Client: The target is sucrase ferredoxin from an unclassified Frankia.

Target sequence: MPRAPFLGVCIHGRHDPCCGLAGAPLLHRLHNLLPGTPAFGVSHIGGDRLAANAITLPSGYLLGRLDTATDEELSELALDGLLPLGHIRGRLGSTPAESVAEIWFRQRYGLRRPEDLPHTTITSQHDDHYTITAEHGGRRHLLDIRRDPHEDGQIHFTCSATEKSSGLRWRITLRR

Starting binder: MRYKVTIQLGKVVLVFEADADSEEAAYRAIEDFLQYAVEYNEKVGAYPTAKVIRNAKIKVEKL

A model of the two together, with the target as the first chain:
């Protein structure tokens, strides 16, 4: 049997109130699907202030909205560490812009194995406008990544708005 | 018995509760996982790195 990842499900809302609302039911769902997997309720995920439902180790992904993931996606995540591509919020050791580029690349090519890690390089930056190369497996792309400024006054840190605002506020243009 | 576990992996700090037969059993389980994580990241190179994981700080407190 392959070694299962550590899956830390946020269950306390001190740093992100959304964790507290969704985390305990998610943890129960995981334990019902896969009794005995190392999925744990965490009260603190240090280092970053990113709102996420869960963190994976050793791969280092921050995952969100896992309450909406399918049983199959959750089982594959917990058993094999396969990333649910619609649920990646970021990666430890990566900037937000680099994470956006990685997520784009993974979604474009269906890269669910965390080991298939796209290499990203920021080639230029001006304010929140980035040019980033993303590369894996002989595929290389240049991305124009910028924050969409026009909903700035709508950002409130509520459960439903925070996740959606974060995901919808980056614009990605494939240059080549 | 129930334990509060703190694992510090460089900038990453995890705090959670887990059941174990003893404090020693809890430490052993954590150390086994961290050895797996070292091996994983020696190949993959994700964060936390293998060096960060080798230097992990573990605290187990009985609740």
């Amino acid at each position: 049997m392959p070694r299962a990842p550590f899956l830390g499900v946020c269950i306390h809302g001190r740093h992100d109130p959304c964790c507290g609302l969704a985390g305990a039911p998610l943890l129960h769902r995981l334990h019902n699907l896969l009794p005995g997997t190392p999925a744990f309720g965490v009260s603190h995920i240090g280092g970053d202030r990113l709102a996420a439902n869960a963190i994976t180790l050793p791969s280092g992904y921050l995952l969100g909205r896992l309450d909406t993931a399918t049983d199959e996606e959750l089982s594959e995540l917990a058993l094999d560490g396969l990333l649910p591509l619609g649920h990646i919020r970021g990666r430890l050791g990566s900037t937000p812009a680099e994470s956006v580029a990685e997520i784009w690349f993974r979604q474009r090519y269906g890269l669910r194995r965390p080991e298939d890690l796209p290499h990203t390089t920021i080639t230029s930056q001006h304010d929140d406008h980035y040019t980033i190369t993303a590369e894996h497996g002989g595929r290389r792309h240049l991305l124009d990544i910028r924050r969409d400024p026009h909903e700035d006054g709508q950002i409130h840190f509520t459960c439903s708005a925070t996740e959606k605002s974060s995901g919808l506020r980056w614009r990605i243009t494939l240059r080549r | 018995m129930r334990y509060k576990v703190t694992i510090q992996l460089g900038k990453v700090v995890l705090v959670f509760e887990a059941d174990a037969d003893s404090e020693e059993a809890a430490y052993r389980a954590i150390e086994d996982f961290l050895q797996y994580a070292v091996e994983y990241n020696e190949k993959v190179g994700a964060y936390p790195t293998a060096k960060v994981i080798r230097n992990a700080k573990i605290k187990v407190e009985k609740l």

Consultant: All structures and binding outcomes here are computed predictions, not measurements.

Client: The binder's Val12, on its second strand, rests against the target's Leu92. Is Val12→Ile predicted to be harmful or helpful to the complex?

Consultant: Neither; roughly neutral. Ile12 keeps the Leu92 contact, while the binder's Asp32 loses a hydrogen bond to the target's Arg3. The extra carbon apparently adds little, so the starting design remains the parent.

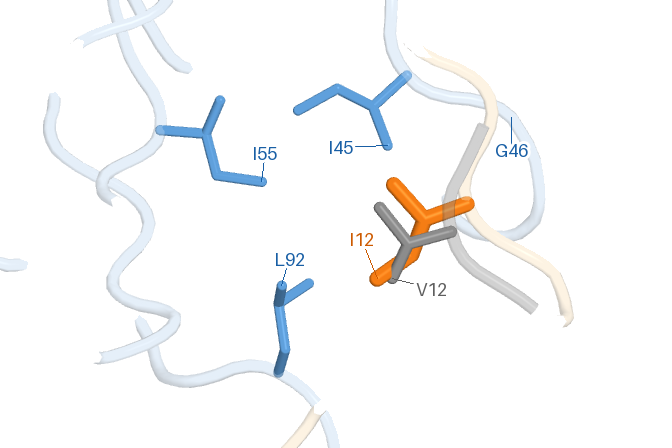
Val12→Ile near the target's Ile45, Ile55 and Leu92, with the old side chain gray, the new one orange and target residues blue. The close-ups each come from a single predicted structure, whose polar contacts are dashed; a bond that most other predictions lack is treated as absent in the text.

Client: Phe16, on the same strand, lies against the target's Phe6, Phe40 and Val42. Is the binder improved by Phe16→Pro?

Consultant: It appears not; predicted binding worsens sharply, and no reliable docked arrangement emerges. Proline lacks a backbone NH and restricts the chain's shape. It probably distorts the strand right beside the binder's Val15, which pairs with the backbone of the target's Ser43.

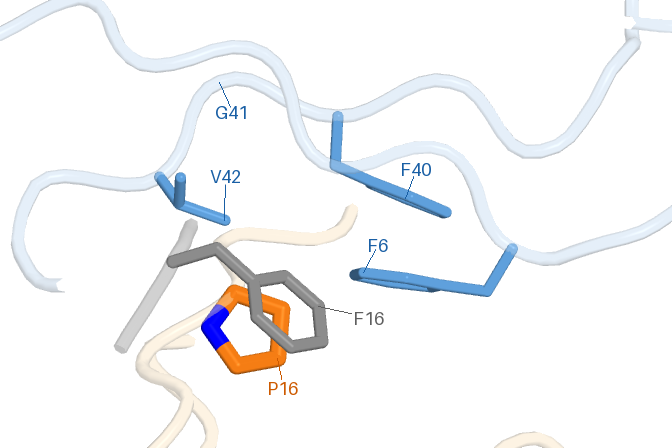
Phe16→Pro, laid onto the parent's pose, with the target's Phe6, Phe40, Gly41 and Val42.

Client: Tyr40, on the binder's first helix, contacts the target's Pro58, Ser59 and Glu115. Is the Tyr40→Val variant expected to be a stronger binder than the parent, or a weaker one?

Consultant: Neither; it is predicted to bind equivalently. Val40 reaches only Pro58, and nearby contacts rearrange, with both gains and losses. The long reach of the tyrosine seems dispensable, but the parent stays as it is.

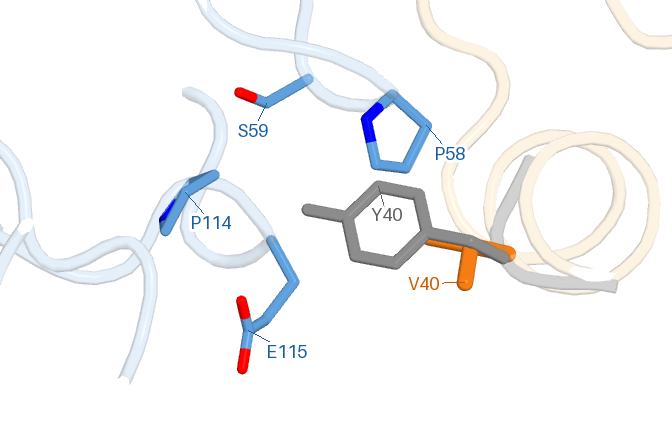
Tyr40→Val with the target's Pro58, Ser59, Pro114 and Glu115.

Client: The binder's Val13, on the second strand, only grazes the target's His44 and Ile45. Which word fits predicted binding with Val13→His: stronger or weaker?

Consultant: Stronger, and this variant becomes the parent. His13 itself just brushes His44, while the binder's Asp32 loses its hydrogen bond to the target's Arg3 and its Tyr40 loses touch with Glu115. These contacts don't explain the gain, though a more polar residue may suit a position so lightly buried.

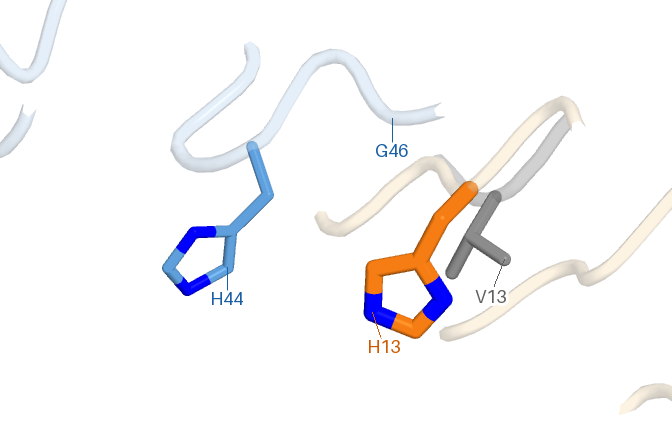
Val13→His with the target's His44 and Gly46.

Client: Glu39, on the binder's first helix, has no consistent contact with the target. What does Glu39→Phe do to predicted binding?

Consultant: It weakens it greatly, and the variant has no dependable placement on the target. No lost contact accounts for that. Trading a charged, helix-friendly residue for a large hydrophobic ring may disturb the helix or the way it docks.

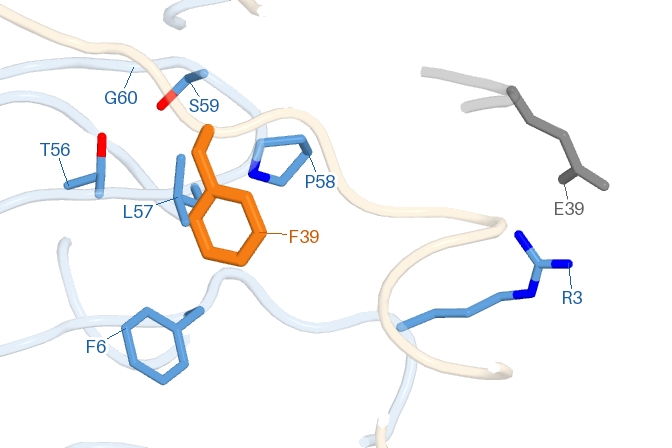
Glu39→Phe, laid onto the parent's pose, with the target's Arg3, Phe6 and Thr56 through Gly60.

Client: Leu9, on the binder's first strand, makes only glancing contact with the target's Leu57. Is Leu9→Phe expected to harm or help?

Consultant: The prediction is harmful. Phe9 does settle against Leu57, but the binder's Leu14, Ala18 and Pro48 lose their contacts with the target's Phe6, Phe40 and Leu57, respectively. The larger ring seems to win its own contact by unseating others.

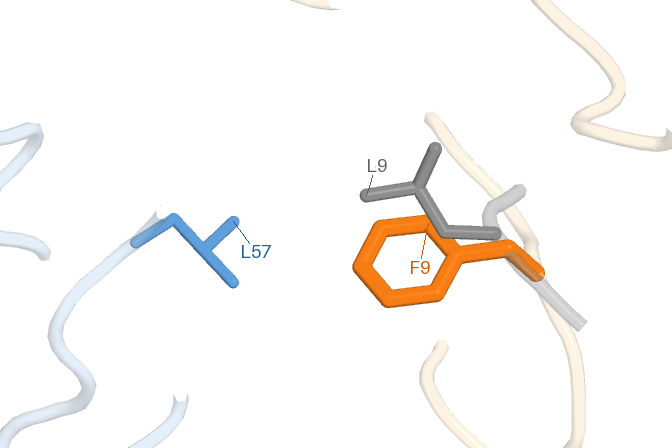
Leu9→Phe with the target's Leu57.

Client: Tyr47, on the binder's second helix, sits against the target's Leu92 and Gly93. Does Tyr47→Trp improve the design?

Consultant: It appears not; modelled binding is much worse. Trp47 keeps Leu92 but no longer contacts Gly93. Glycine lets a ring lie close to the backbone, and the broader indole may be unable to lie there as tyrosine does.

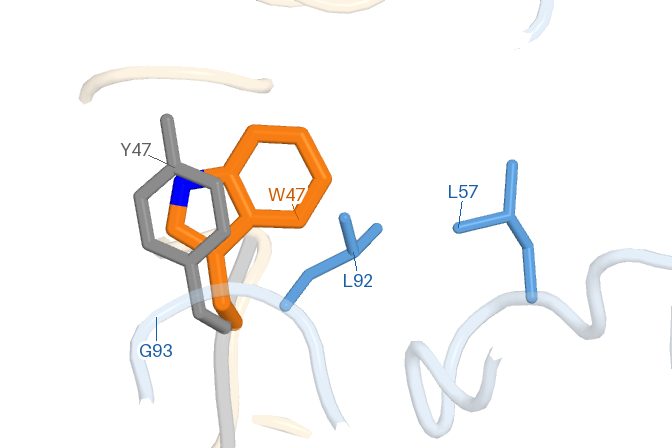
Tyr47→Trp with the target's Leu57, Leu92 and Gly93.

Client: Ala37, on the binder's first helix, nestles against the target's Pro58. Which better describes the Ala37→Tyr variant in the predictions: a stronger binder than the parent, or a weaker one?

Consultant: A far weaker one, with no convincing bound arrangement. When a lone methyl group already reaches the target, there is usually little spare room. Tyrosine probably keeps the helix from approaching the Pro58 loop.

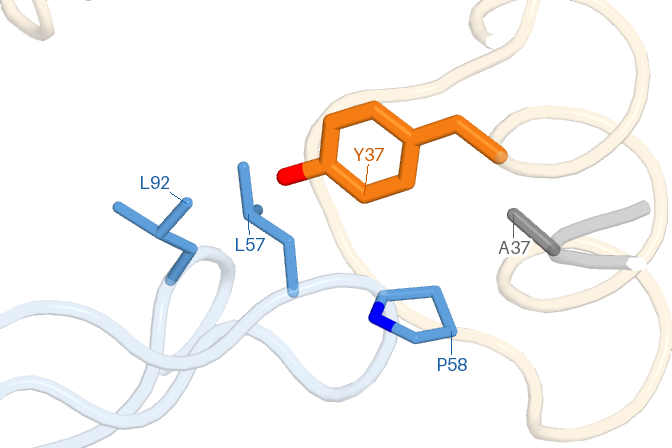
Ala37→Tyr with the target's Leu57, Pro58 and Leu92.

Client: Glu17, on the binder's second strand, skims the target's Phe40 and Gly41. Is predicted binding stronger or weaker with Glu17→Leu?

Consultant: Weaker. Leu17 comes no closer to those residues, and the binder's Ala18 loses its contact with Phe40. The substitution likely leaves a hydrophobic group exposed where a charge was comfortable, without burying anything in return.

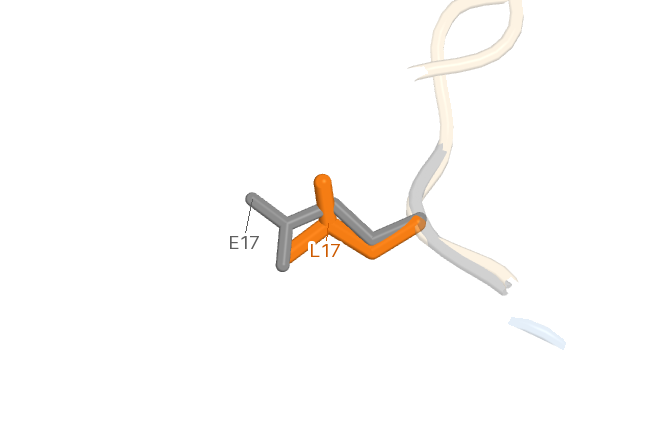
Glu17→Leu, with no target residue close enough to be drawn.

Client: Back to the binder's Phe16, against the target's Phe6, Phe40 and Val42. What is Phe16→Tyr expected to do to binding?

Consultant: Nothing notable; predicted binding holds steady. Tyr16 keeps the same partners, so the added hydroxyl seems to be accommodated without contributing. The parent retains phenylalanine.

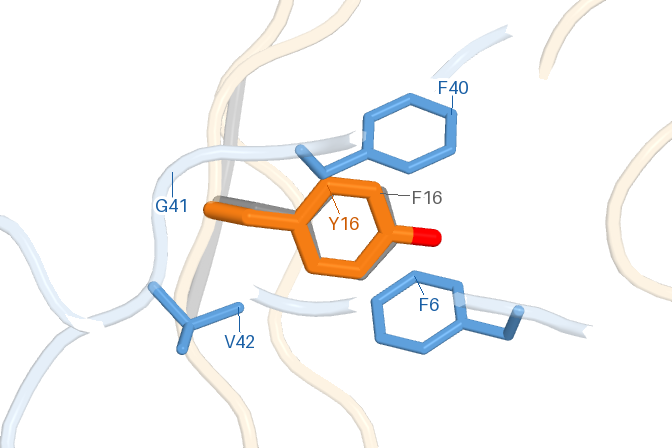
Phe16→Tyr with the target's Phe6, Phe40, Gly41 and Val42.

Client: Leu14, on that same binder strand, leans on the target's Phe6. Does Leu14→Trp come out as harmful or helpful?

Consultant: Very harmful, by prediction, and the complex cannot be modelled with confidence. Tryptophan is hydrophobic too, but it is much larger and more rigid. It probably cannot fit between the binder's strand and the target's surface.

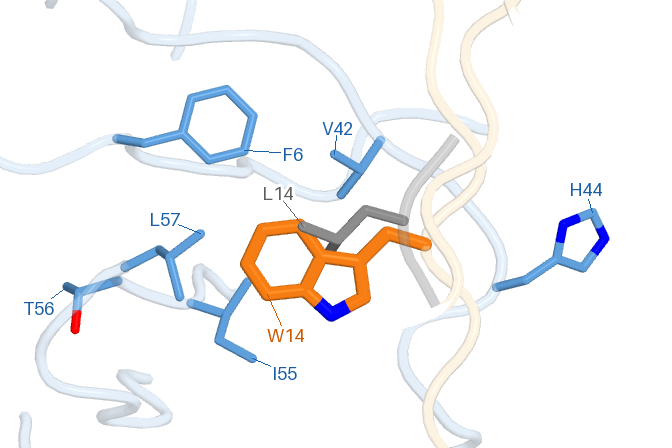
Leu14→Trp with the target's Phe6, Val42, His44, Ile55 and Leu57.

Client: The binder's Val44, at the end of its first helix, touches the target's Glu115. Is the design improved by Val44→Asn?

Consultant: It appears so; predicted binding strengthens, and this becomes the parent, carrying His13 along. Asn44 still touches Glu115, but the binder shifts on the target. Its Leu9 now meets the target's Leu92, its Val12 meets Ile45, and its His13 forms a backbone hydrogen bond with His44. In exchange, the binder's Leu14, Ala18 and Phe33 give up the target's Phe6, Phe40 and Pro58, respectively.

An amide plausibly suits a charged neighbor and a helix end better than valine does. The gain may owe more to the new seating, though, which extends the pairing between the two backbones.

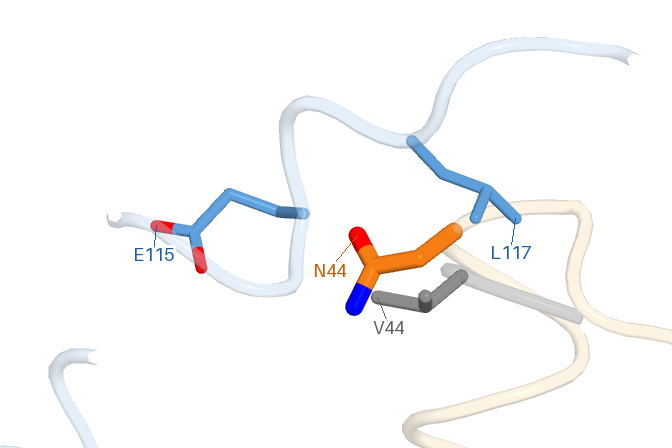
Val44→Asn with the target's Glu115 and Leu117.

Client: In this parent, Tyr36 on the first helix contacts the target's Pro2, Arg3 and Pro58, and hydrogen-bonds to the backbone of Arg3. Should Tyr36→Ile give a stronger binder or a weaker one?

Consultant: A much weaker one, according to the predictions, with no trustworthy docking. Tyrosine offers a flat ring for the prolines and a polar tip for hydrogen bonding. Isoleucine has neither, so it probably cannot bridge the target's N-terminal segment and the Pro58 loop.

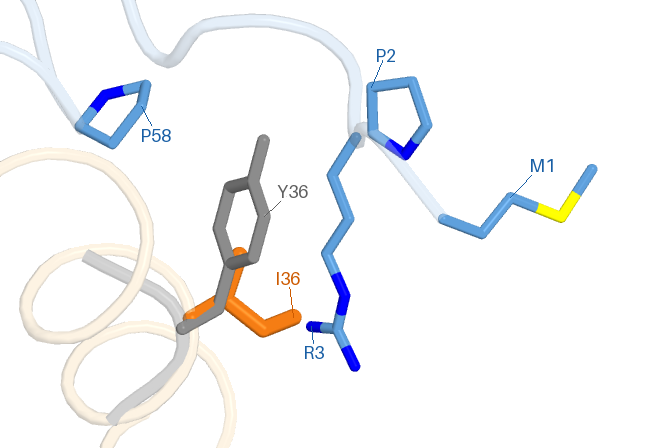
Tyr36→Ile, laid onto the parent's pose, with the target's Met1, Pro2, Arg3 and Pro58.

Client: The binder's Phe16 now rests on the target's Phe6 and Val42. Pick the word for predicted binding with Phe16→Gln: stronger or weaker?

Consultant: Neither; about equal, and the parent is unchanged. Gln16 only brushes that patch, while the binder's Leu14 regains contact with Phe6, perhaps compensating. With tyrosine and glutamine both tolerated, the earlier proline result looks more like a backbone problem than the loss of a ring.

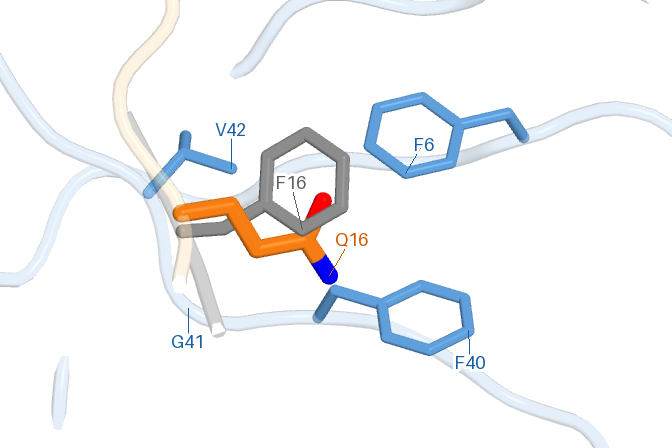
Phe16→Gln with the target's Phe6, Phe40, Gly41 and Val42.

Client: Gly45, in the loop between the binder's helices, is only just in touch with the target's Leu117. What does Gly45→Thr do to binding?

Consultant: Nothing notable is predicted. Thr45 stays at the margin of Leu117, so the loop seems to accept a side chain without making use of it. The parent keeps glycine.

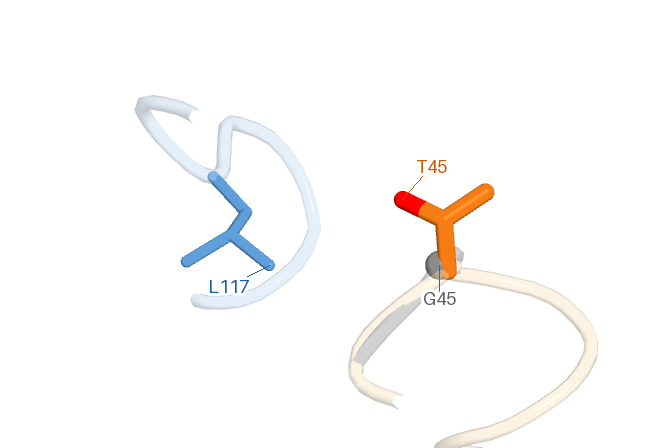
Gly45→Thr with the target's Leu117.

Client: The binder's His13 pairs with the target's His44 through their backbones. Is His13→Phe predicted to be harmful or helpful?

Consultant: Harmful. The backbone hydrogen bond disappears, Phe13 merely grazes His44 and Ile45, and the binder's Tyr36 loses the target's Pro2. Phenylalanine could make the same backbone bond in principle, so its side chain probably alters how the strand sits. Histidine outperforms both valine and phenylalanine, which suggests a preference for polarity here.

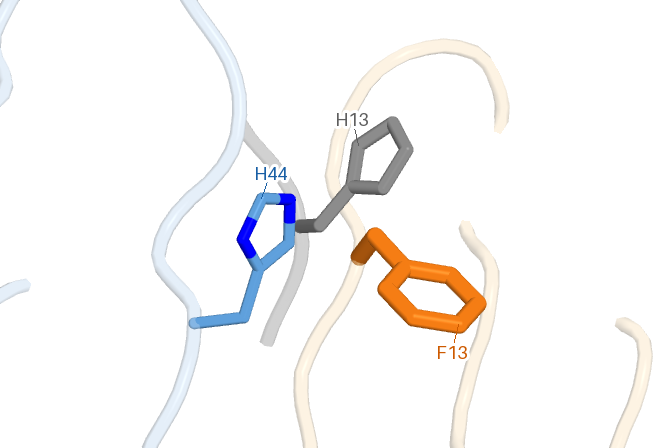
His13→Phe with the target's His44.

Client: The binder's Tyr40 now contacts the target's Pro58 and Ser59 and hydrogen-bonds to Glu115. Does Tyr40→Gln make a better binder?

Consultant: It appears not; predicted binding is essentially unchanged. Gln40 keeps only Pro58, just as valine did. The hydrogen bond to Glu115 seems to be worth little, perhaps because water can satisfy both partners. Tyrosine stays in the parent.

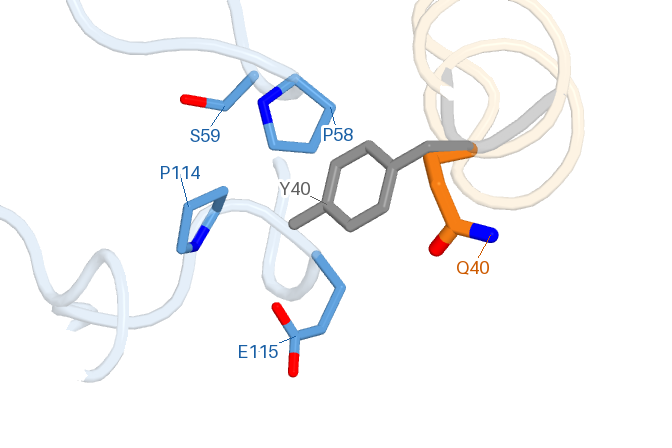
Tyr40→Gln with the target's Pro58, Ser59, Pro114 and Glu115.

Client: The binder's Leu14 now lies against the target's Ile55. Which better describes the Leu14→Val variant: stronger than the parent, or weaker?

Consultant: Neither; it is modelled as binding equivalently, so leucine stays. Val14 contacts Phe6 and Val42 as well as Ile55, while the binder's Tyr36 loses the target's Pro2. Valine suits strands, and set beside the tryptophan result, this suggests a site for compact hydrophobic side chains.

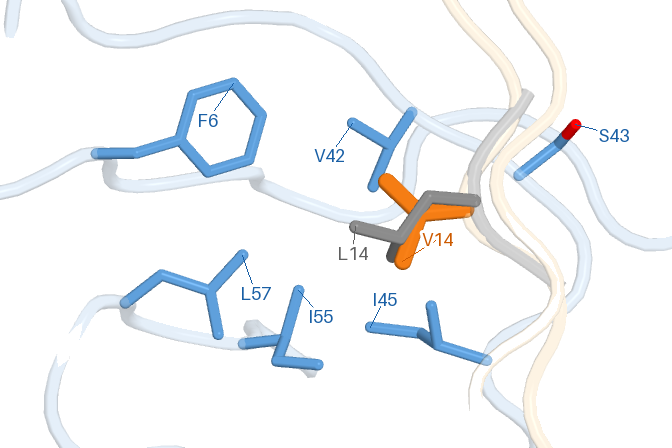
Leu14→Val with the target's Phe6, Val42, Ile45, Ile55 and Leu57.

Client: Asn41, on the binder's first helix, hydrogen-bonds to the target's Arg91 and to the backbone of Pro58. Is binding expected to be stronger or weaker with Asn41→Ser?

Consultant: Neither; about equal in the predictions. The shorter Ser41 loses those bonds and only brushes Pro58. They may do little more than repay the cost of removing water from the polar groups. The parent keeps asparagine.

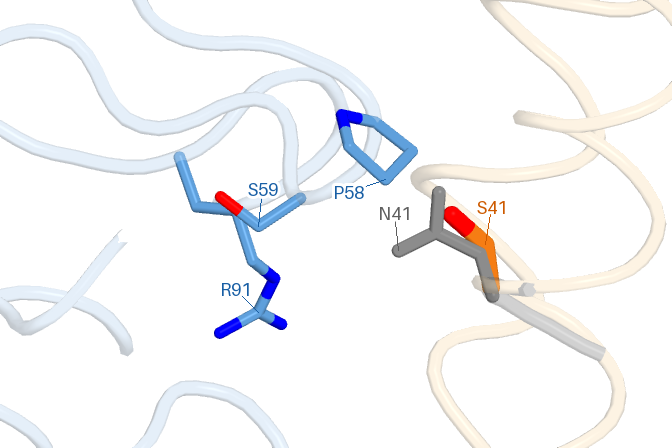
Asn41→Ser with the target's Pro58, Ser59 and Arg91.

Client: Which design is best overall?

Consultant: The one carrying Val13→His and Val44→Asn. Its interface is modelled with confidence, and it is predicted to bind far better than the starting design.

Final binder: MRYKVTIQLGKVHLVFEADADSEEAAYRAIEDFLQYAVEYNEKNGAYPTAKVIRNAKIKVEKL

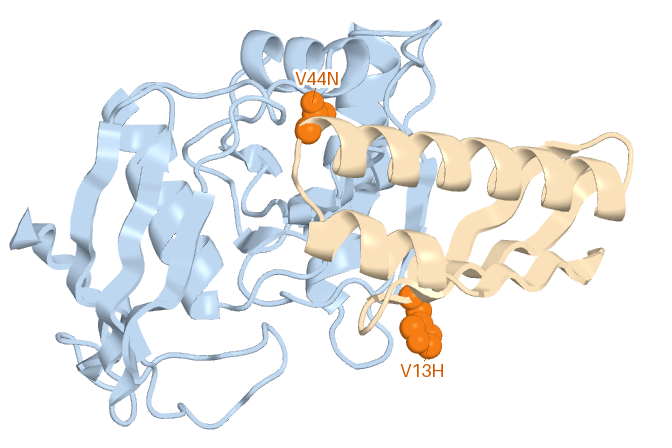
The whole final complex, with the target pale blue, the binder pale orange and the side chains that differ from the start as orange spheres.

Client: What does this target want from a binder?

Consultant: The predictions favor a strand that pairs with the target's backbone, through the binder's His13 to His44 and its Val15 to Ser43. Along that strand, they favor histidine at 13 and compact hydrophobic residues at 12 and 14, facing the target's Ile45, Ile55, Leu62 and Leu92. Position 16 accepts an aromatic ring or glutamine, and 17 does better with glutamate than leucine.

On the binder's first helix, they favor tyrosine at 36 to span the target's Pro2, Arg3 and Pro58, a small residue at 37, glutamate at 39, and asparagine at 44 beside Glu115. Positions 40 and 41 tolerate the smaller residues tried, despite losing hydrogen bonds. The binder's Asp32 forms a salt bridge with the target's Arg3, its Phe33 contacts Phe6 and Leu57, and its Thr49 and Val52 meet Leu92, though no variant tests those positions.

The predictions disfavor proline at binder position 16, isoleucine at 36, and the larger aromatic residues tried at 9, 13, 14, 37, 39 and 47. They reward a closely seated strand and helix, with polar side chains at the edges, more than added hydrophobic bulk.